The site considered here, on the CRISPR-associated endoribonuclease Cas2 from Streptomyces, posed a problem of mixed chemistry. A helix carrying leucines among charged residues lay beside a strand containing both isoleucines and arginines, so a binder had to cover nonpolar surface while accommodating the charges around it.

The target sequence was: MMDLLLTYDVDTTSPEGAKRLRRVAKLCEGYGLRVQKSVFEIVADDAELLRLLARIDSTIDTERDSIRIYRLPHNGLADVQTLGIARVQSHRDDLVL

The starting binder, a 119-residue nanobody, was: QVQLQESGGGLVQSGGSLRLSCAASRNISIFLLMGWYRQAPGNQRELVASILDSGVTEYVDSVKGRFTISRDIAENTVYLQMNSLNPEDTAVYYCKGSELLGGELVSYWGKGTQVTVSS

Structure prediction before any mutation:
Amino acid sequence: MMDLLLTYDVDTTSPEGAKRLRRVAKLCEGYGLRVQKSVFEIVADDAELLRLLARIDSTIDTERDSIRIYRLPHNGLADVQTLGIARVQSHRDDLVL
Amino acid sequence: QVQLQESGGGLVQSGGSLRLSCAASRNISIFLLMGWYRQAPGNQRELVASILDSGVTEYVDSVKGRFTISRDIAENTVYLQMNSLNPEDTAVYYCKGSELLGGELVSYWGKGTQVTVSS
Repeated sequence: MMDLLLTYDVDTTSPEGAKRLRRVAKLCEGYGLRVQKSVFEIVADDAELLRLLARIDSTIDTERDSIRIYRLPHNGLADVQTLGIARVQSHRDDLVL
Repeated sequence: QVQLQESGGGLVQSGGSLRLSCAASRNISIFLLMGWYRQAPGNQRELVASILDSGVTEYVDSVKGRFTISRDIAENTVYLQMNSLNPEDTAVYYCKGSELLGGELVSYWGKGTQVTVSS
């Protein structure tokens, strides 16, 4: 299992872009926890990561949209510090399954 | 910059086989994700097969059991073995490689190779 931070910036200046944004968000919700509007914390094995990335890659417009992926050290999502409103559940407590 | 070049396309009869190659100008081990896409006239480009840097593979349902993606790091090449071809597989096939540069997913496309399957 790998700990990942995935962020996206989808160009929504068109209706097509707005559709791409909703689709990317929906895909990420199937694999991780949305911790901010365009930021997901993901715990995945290789097969799950491949399926997510392939679907995102098929959805975005590579000339207009940006995806960033940060591979974290083992258990890296357990060390997150927050200020303000914090999420009540982590991936490790319940399941991302 | 990374350049990708496909080869191995052509005309083949229904039921036949082809092997596509995608040669990279840089070591393919840099890619987090590589894949084959295809585009028939009037359609959107669609994913066919993909491979993660770990070697895990995924296929669209319509090609499962018929197509195999593989890579040879020593030859710096990604392959698509296509068996039991039918006319619906007719398309331009594109290789795509994606790497992480400072965390950003950066993608490179090949120029494509035509596959034509006659009935």

Numbering runs sequentially along each chain and follows no antibody scheme. A script chose the binder mutations, each made on the best design so far, here called the current lead. All structures and outcomes were computational predictions, untested by experiment.

## Trial 1: position 103

The first trial put asparagine in place of Gly103, a CDR3 residue whose backbone was hydrogen-bonded to that of target Ile69. Predicted binding showed a gain over the starting design, and the mutation was kept. Asn103 preserved the bond and added contact with target Tyr70, which probably helped, as may new hydrogen bonds from binder Lys96 and Ser98 to target Asp57.

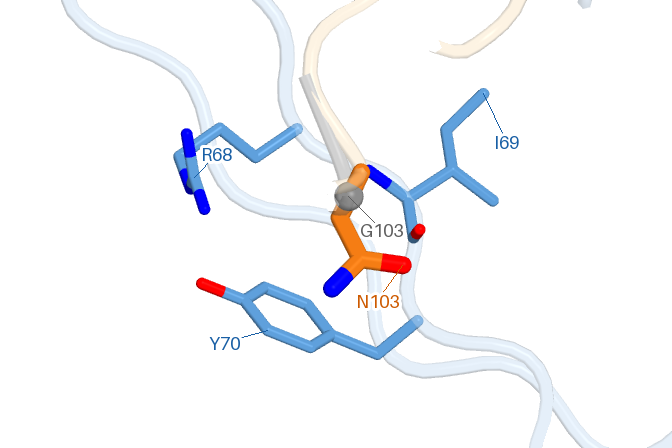
Asparagine (orange) in place of Gly103 (gray), with target Arg68, Ile69 and Tyr70 (blue). Throughout, dashed lines are the polar contacts of just the one model drawn; the text follows the consensus of the predictions, so the two can differ.

## Trial 2: position 32

Isoleucine was tried in place of Leu32, which lay in CDR1 against target Leu53. This binder was predicted to outbind the current lead and succeeded it. Ile32 still touched Leu53 and also reached target Arg71, suggesting that its different branching suited the space between helix and strand.

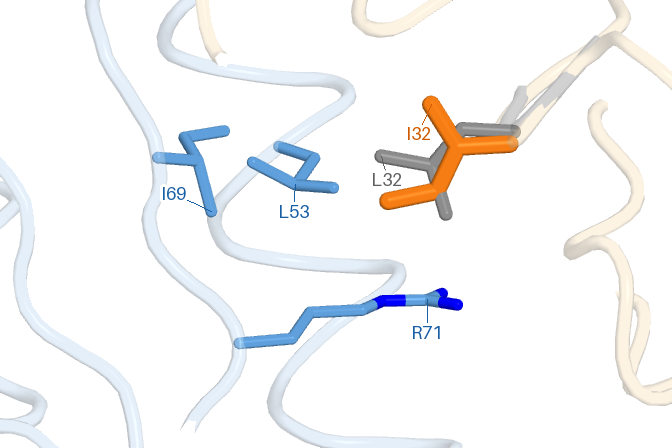
Isoleucine in place of Leu32, with target Leu53, Ile69 and Arg71.

## Trial 3: position 100

In CDR3, phenylalanine was put in place of Leu100, which rested against target Ile69. Computed affinity was far lower than that of the current lead. The variant could not be placed on the target with confidence, so its contacts were unknown; the rigid ring may have been too bulky.

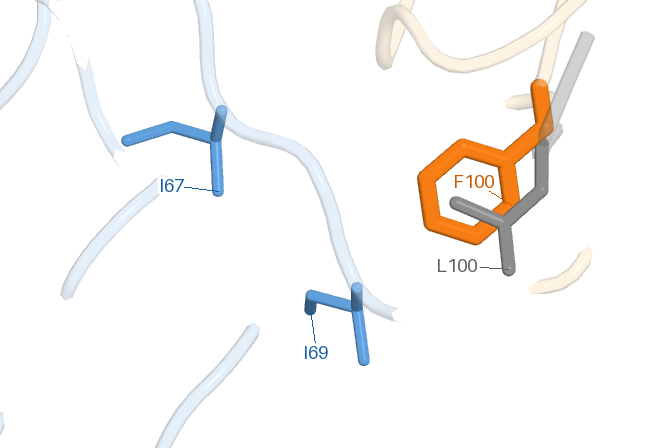
Phenylalanine in place of Leu100, with target Ile67 and Ile69.

## Trial 4: position 107

Glutamine was introduced in place of Ser107, a CDR3 residue hydrogen-bonded to target Asp57. The prediction marked this as a likely improvement, and it was carried forward. Gln107 bonded to both the side chain and the backbone of Asp57, and lay against that residue and target Thr62. Its longer reach and amide group probably allowed the fuller engagement.

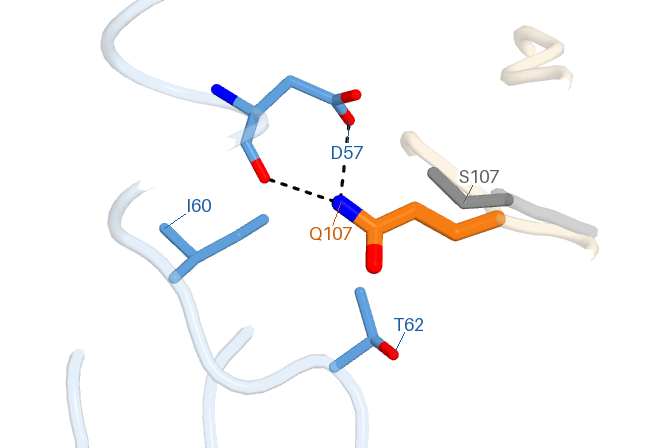
Glutamine in place of Ser107, with target Asp57, Ile60 and Thr62.

## Trial 5: position 104

Serine was tested in place of Glu104, which in CDR3 formed a salt bridge with target Arg68 and a hydrogen bond with target Ser66. The modelling pointed to a probable loss in affinity against the current lead. Ser104 made only a hydrogen bond to Arg68, apparently a poor substitute for paired charges.

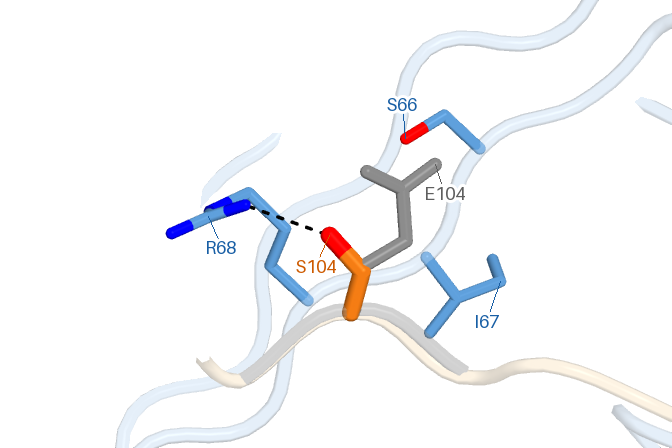
Serine in place of Glu104, with target Ser66, Ile67 and Arg68.

## Trial 6: position 56

Alanine was put in place of Val56, a CDR2 residue in contact with target Asp46. When binding was computed, the result was a large loss relative to the current lead. Ala56 only grazed target Asp46 and Leu50, which suggested that valine's bulk was needed to meet the helix.

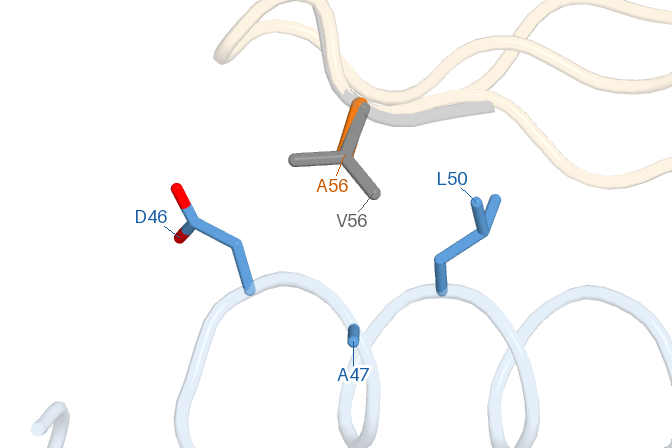
Alanine in place of Val56, with target Asp46, Ala47 and Leu50.

## Trial 7: position 104

Leucine was tried in place of Glu104, the polar partner of target Ser66 and Arg68. This binder underperformed the current lead in predicted binding. Leu104 touched both residues but could form neither the hydrogen bond nor the salt bridge. Together with the serine result, this implied that the negative charge mattered.

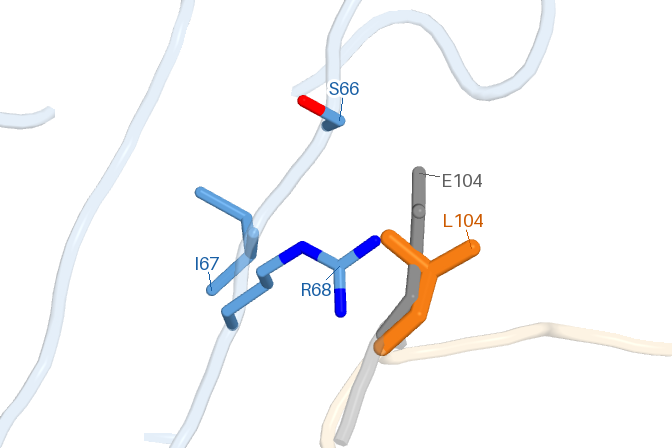
Leucine in place of Glu104, with target Ser66, Ile67 and Arg68.

## Trial 8: position 105

Arginine was introduced in place of Leu105, a CDR3 residue that lay against target Ile67 and shared a backbone hydrogen bond with it. Modelled affinity fell far below that of the current lead, and no reliable binding arrangement emerged. A long, charged side chain was presumably ill suited to this nonpolar contact.

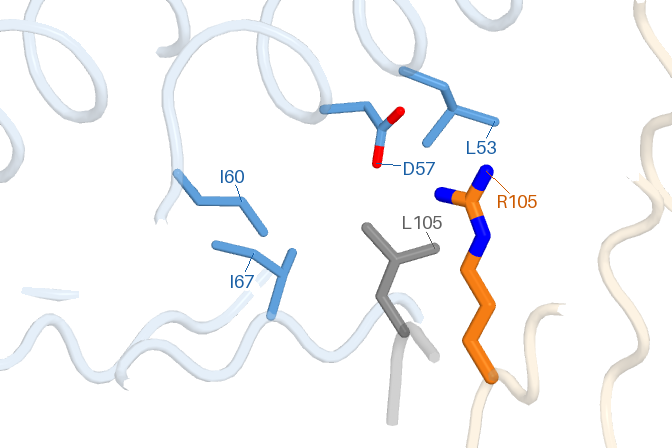
Arginine in place of Leu105, with target Leu53, Asp57, Ile60 and Ile67.

## Trial 9: position 50

Glycine was put in place of Ser50 in CDR2, which only brushed target Leu50 and Ala54. The mutation was predicted to be a setback. Gly50 kept a faint contact with Leu50 alone, while binder Glu58 lost touch with target Arg51, among other shifts. Glycine's flexibility may have loosened the support for nearby residues.

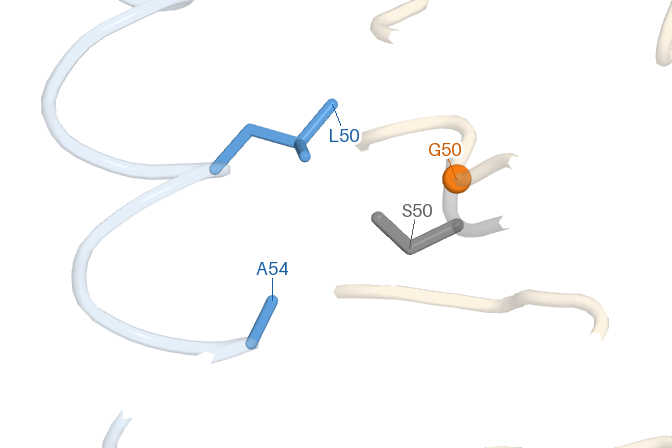
Glycine in place of Ser50, with target Leu50 and Ala54.

## Trial 10: position 58

Asparagine was tested in place of Glu58, a CDR2 residue that lay along target Leu50 and Arg51 and formed a salt bridge with target Arg55. The prediction read as a large loss in affinity against the current lead. Asn58 retained only the Leu50 contact, probably because it lacked both the reach and the charge to engage the arginines.

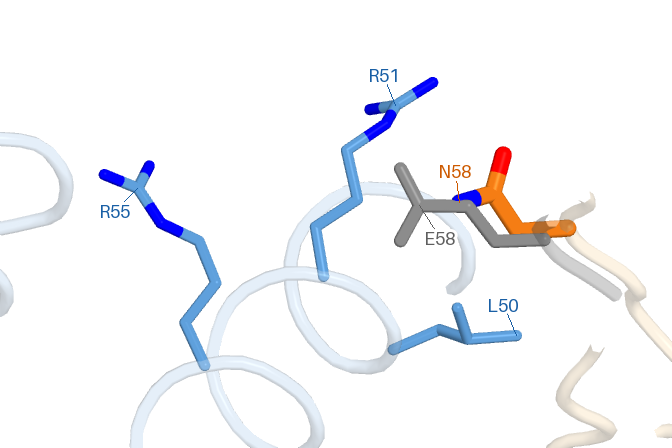
Asparagine in place of Glu58, with target Leu50, Arg51 and Arg55.

## Trial 11: position 107

Tyrosine was tried in place of Gln107, which touched target Thr62 and bonded to the backbone and side chain of target Asp57. Computed binding showed a loss relative to the current lead. Tyr107 kept contact with both residues and the bond to the backbone, but gave up the bond to the aspartate side chain. Glutamine's amide seemed better placed to serve both partners.

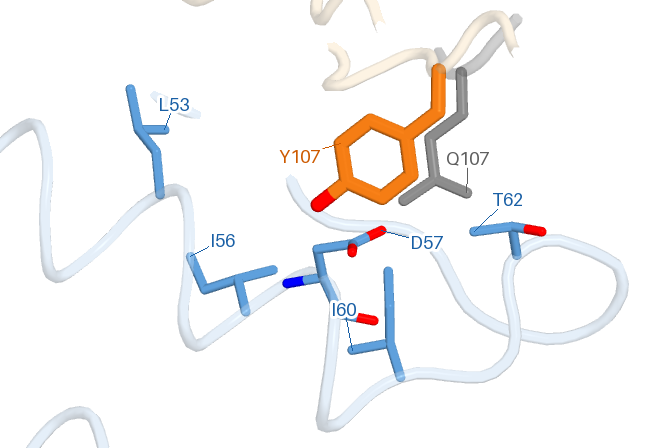
Tyrosine in place of Gln107, with target Asp57, Ile60 and Thr62.

## Trial 12: position 52

Aspartate was put in place of Leu52, which reached from CDR2 to target Asp46, Leu49 and Leu50. This binder was predicted to fall far short of the current lead, and its position on the target was uncertain. A carboxylate would probably be poorly solvated among the leucines and repelled by Asp46.

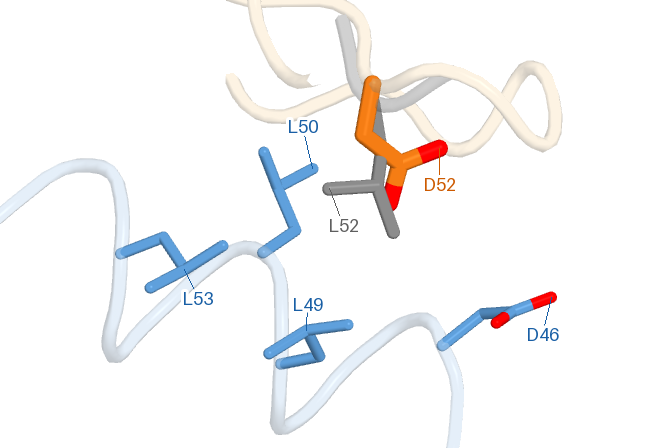
Aspartate in place of Leu52, with the variant laid onto the earlier design's pose beside target Asp46, Leu49, Leu50 and Leu53.

## Trial 13: position 102

Leucine was introduced in place of Gly102, a CDR3 residue hydrogen-bonded through its backbone to target Arg68. Expected affinity was similar to that of the current lead, and glycine was retained. Leu102 made the same bond and added no contact, consistent with a side chain pointing away from the target.

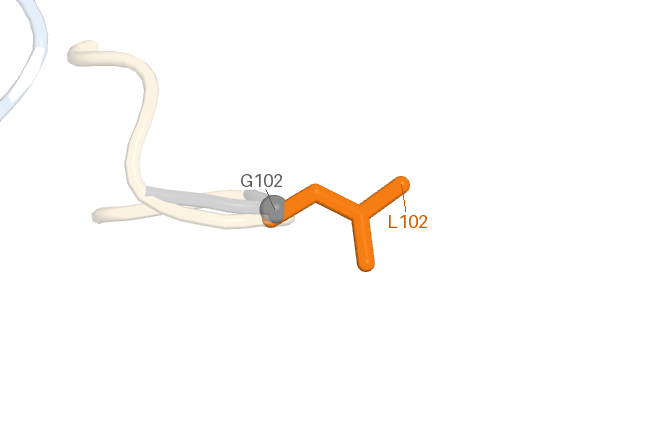
Leucine in place of Gly102, with no target residue near enough to be drawn.

## Trial 14: position 53

In CDR2, asparagine was tried in place of Asp53, the salt-bridge partner of target Arg71. The mutation was predicted to make little difference and was not adopted. Asn53 lost the bridge and merely skimmed target Leu50. New contacts from CDR3 to target Leu53, Arg68 and Ile69 may have compensated, or the bridge may have contributed little.

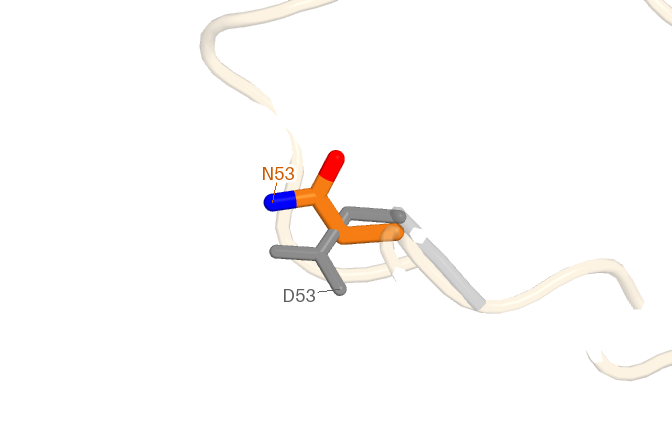
Asparagine in place of Asp53, with the old binder laid onto the new pose and no target residue near enough to be drawn.

## Trial 15: position 57

Lysine was put in place of Thr57, a CDR2 residue in marginal contact with target Leu50. The modelling indicated a probable loss in affinity against the current lead. Lys57 was just as marginal, so its own contacts did not explain the result. Binder Glu58, however, lost its salt bridge with target Arg55, perhaps disturbed by the adjacent positive charge.

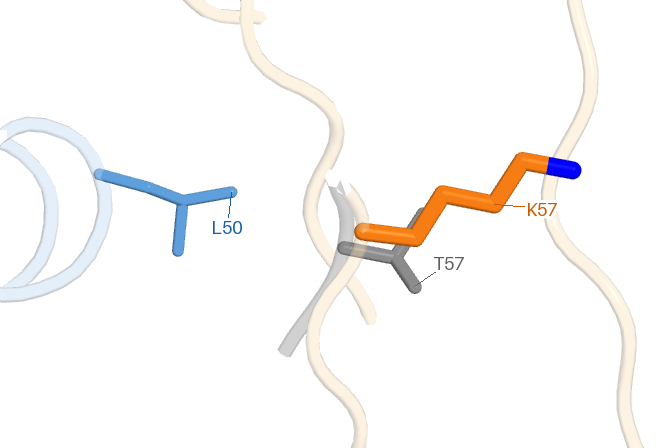
Lysine in place of Thr57, with target Leu50.

## Trial 16: position 58

Glutamine was tested in place of Glu58, which touched target Leu50 and Arg51 and paired with target Arg55. Predicted binding came out as a loss relative to the current lead. Gln58, like asparagine, kept only the Leu50 contact. Since glutamine matches glutamate in length, charge appeared to matter, and the larger loss with asparagine suggested that length did too.

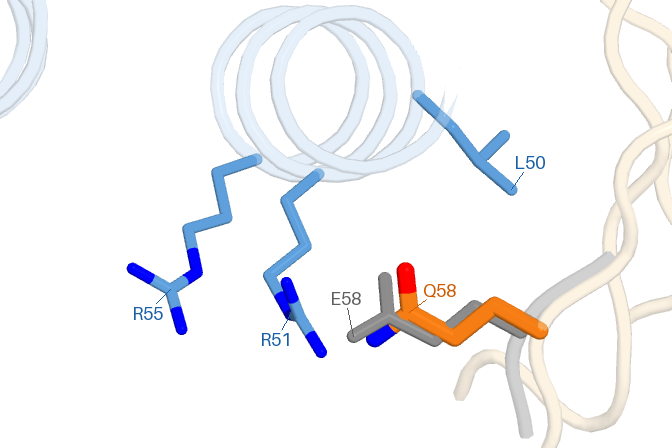
Glutamine in place of Glu58, with target Leu50, Arg51 and Arg55.

## Trial 17: position 105

Isoleucine was tried in place of Leu105, which met target Ile67 through close contact and backbone pairing. This binder was predicted to underperform the current lead by a wide margin, and no dependable complex was obtained. Hydrophobicity alone therefore seemed insufficient: shape could account for both this result and that with arginine.

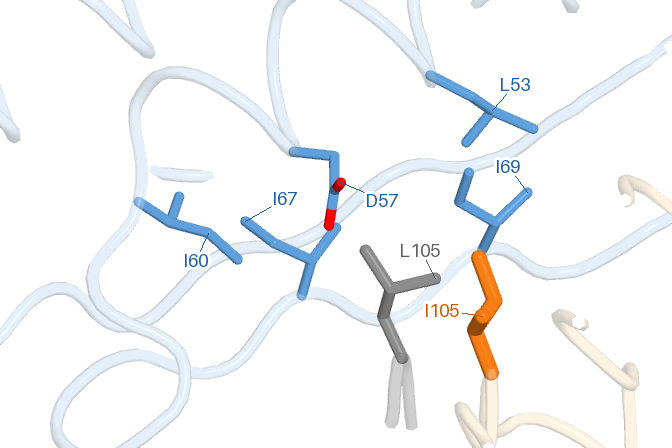
Isoleucine in place of Leu105, with target Leu53, Ile60, Ile67 and Ile69.

## Trial 18: position 52

Methionine was put in place of Leu52, the neighbour of target Asp46, Leu49 and Leu50. Computed affinity was far lower than that of the current lead. Met52 touched only Leu50, and binder Gln107 lost its bond to the backbone of target Asp57. Neither this flexible chain nor aspartate appeared able to reproduce leucine's branched, nonpolar fit.

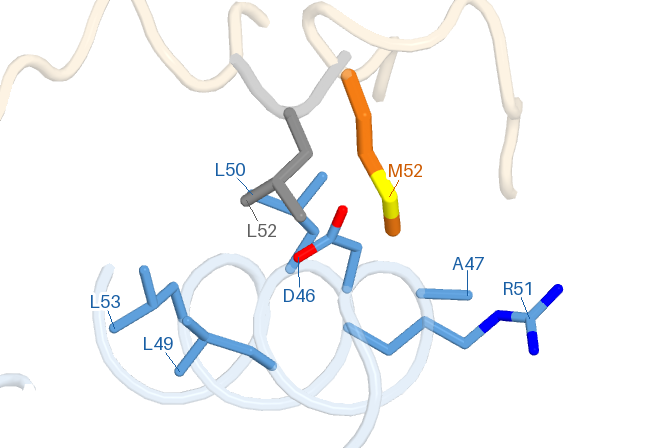
Methionine in place of Leu52, with target Asp46, Leu49, Leu50 and Leu53.

## The resulting design and its interface

The best design overall was that of trial 4, with isoleucine in place of Leu32, asparagine in place of Gly103 and glutamine in place of Ser107. It was predicted to bind far better than the starting nanobody, and its interface was modelled with confidence.

Its sequence was: QVQLQESGGGLVQSGGSLRLSCAASRNISIFILMGWYRQAPGNQRELVASILDSGVTEYVDSVKGRFTISRDIAENTVYLQMNSLNPEDTAVYYCKGSELLGNELVQYWGKGTQVTVSS

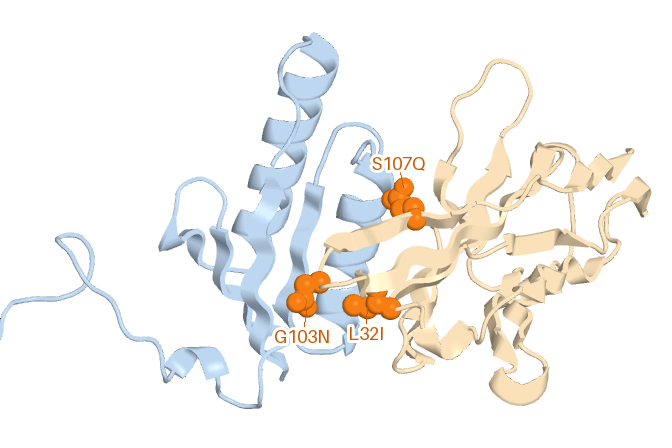
The final complex, with the target in pale blue, the binder in pale orange and the side chains that differ from the start as orange spheres.

The predictions favored a binder that engaged helix and strand together. Along the target helix, they favored leucine at binder position 52, valine's bulk at 56, glutamate at 58 to pair with target Arg55, and glutamine at 107 to join binder Lys96 and Ser98 around target Asp57. Isoleucine at binder position 32 spanned the two elements. Along the strand, they favored backbone pairing through binder Asn103 and Leu105, leucine at 100 against target Ile69, and glutamate at 104 facing target Arg68.

Binder positions 53 and 102 each tolerated the one mutation tried. The predictions disfavored neutralizing either glutamate, or introducing glycine at 50, lysine at 57 or an aromatic ring at 100 or 107. They weighed heavily against every replacement tried for the binder leucines at 52, 100 and 105, where even another hydrophobic side chain brought a large predicted loss.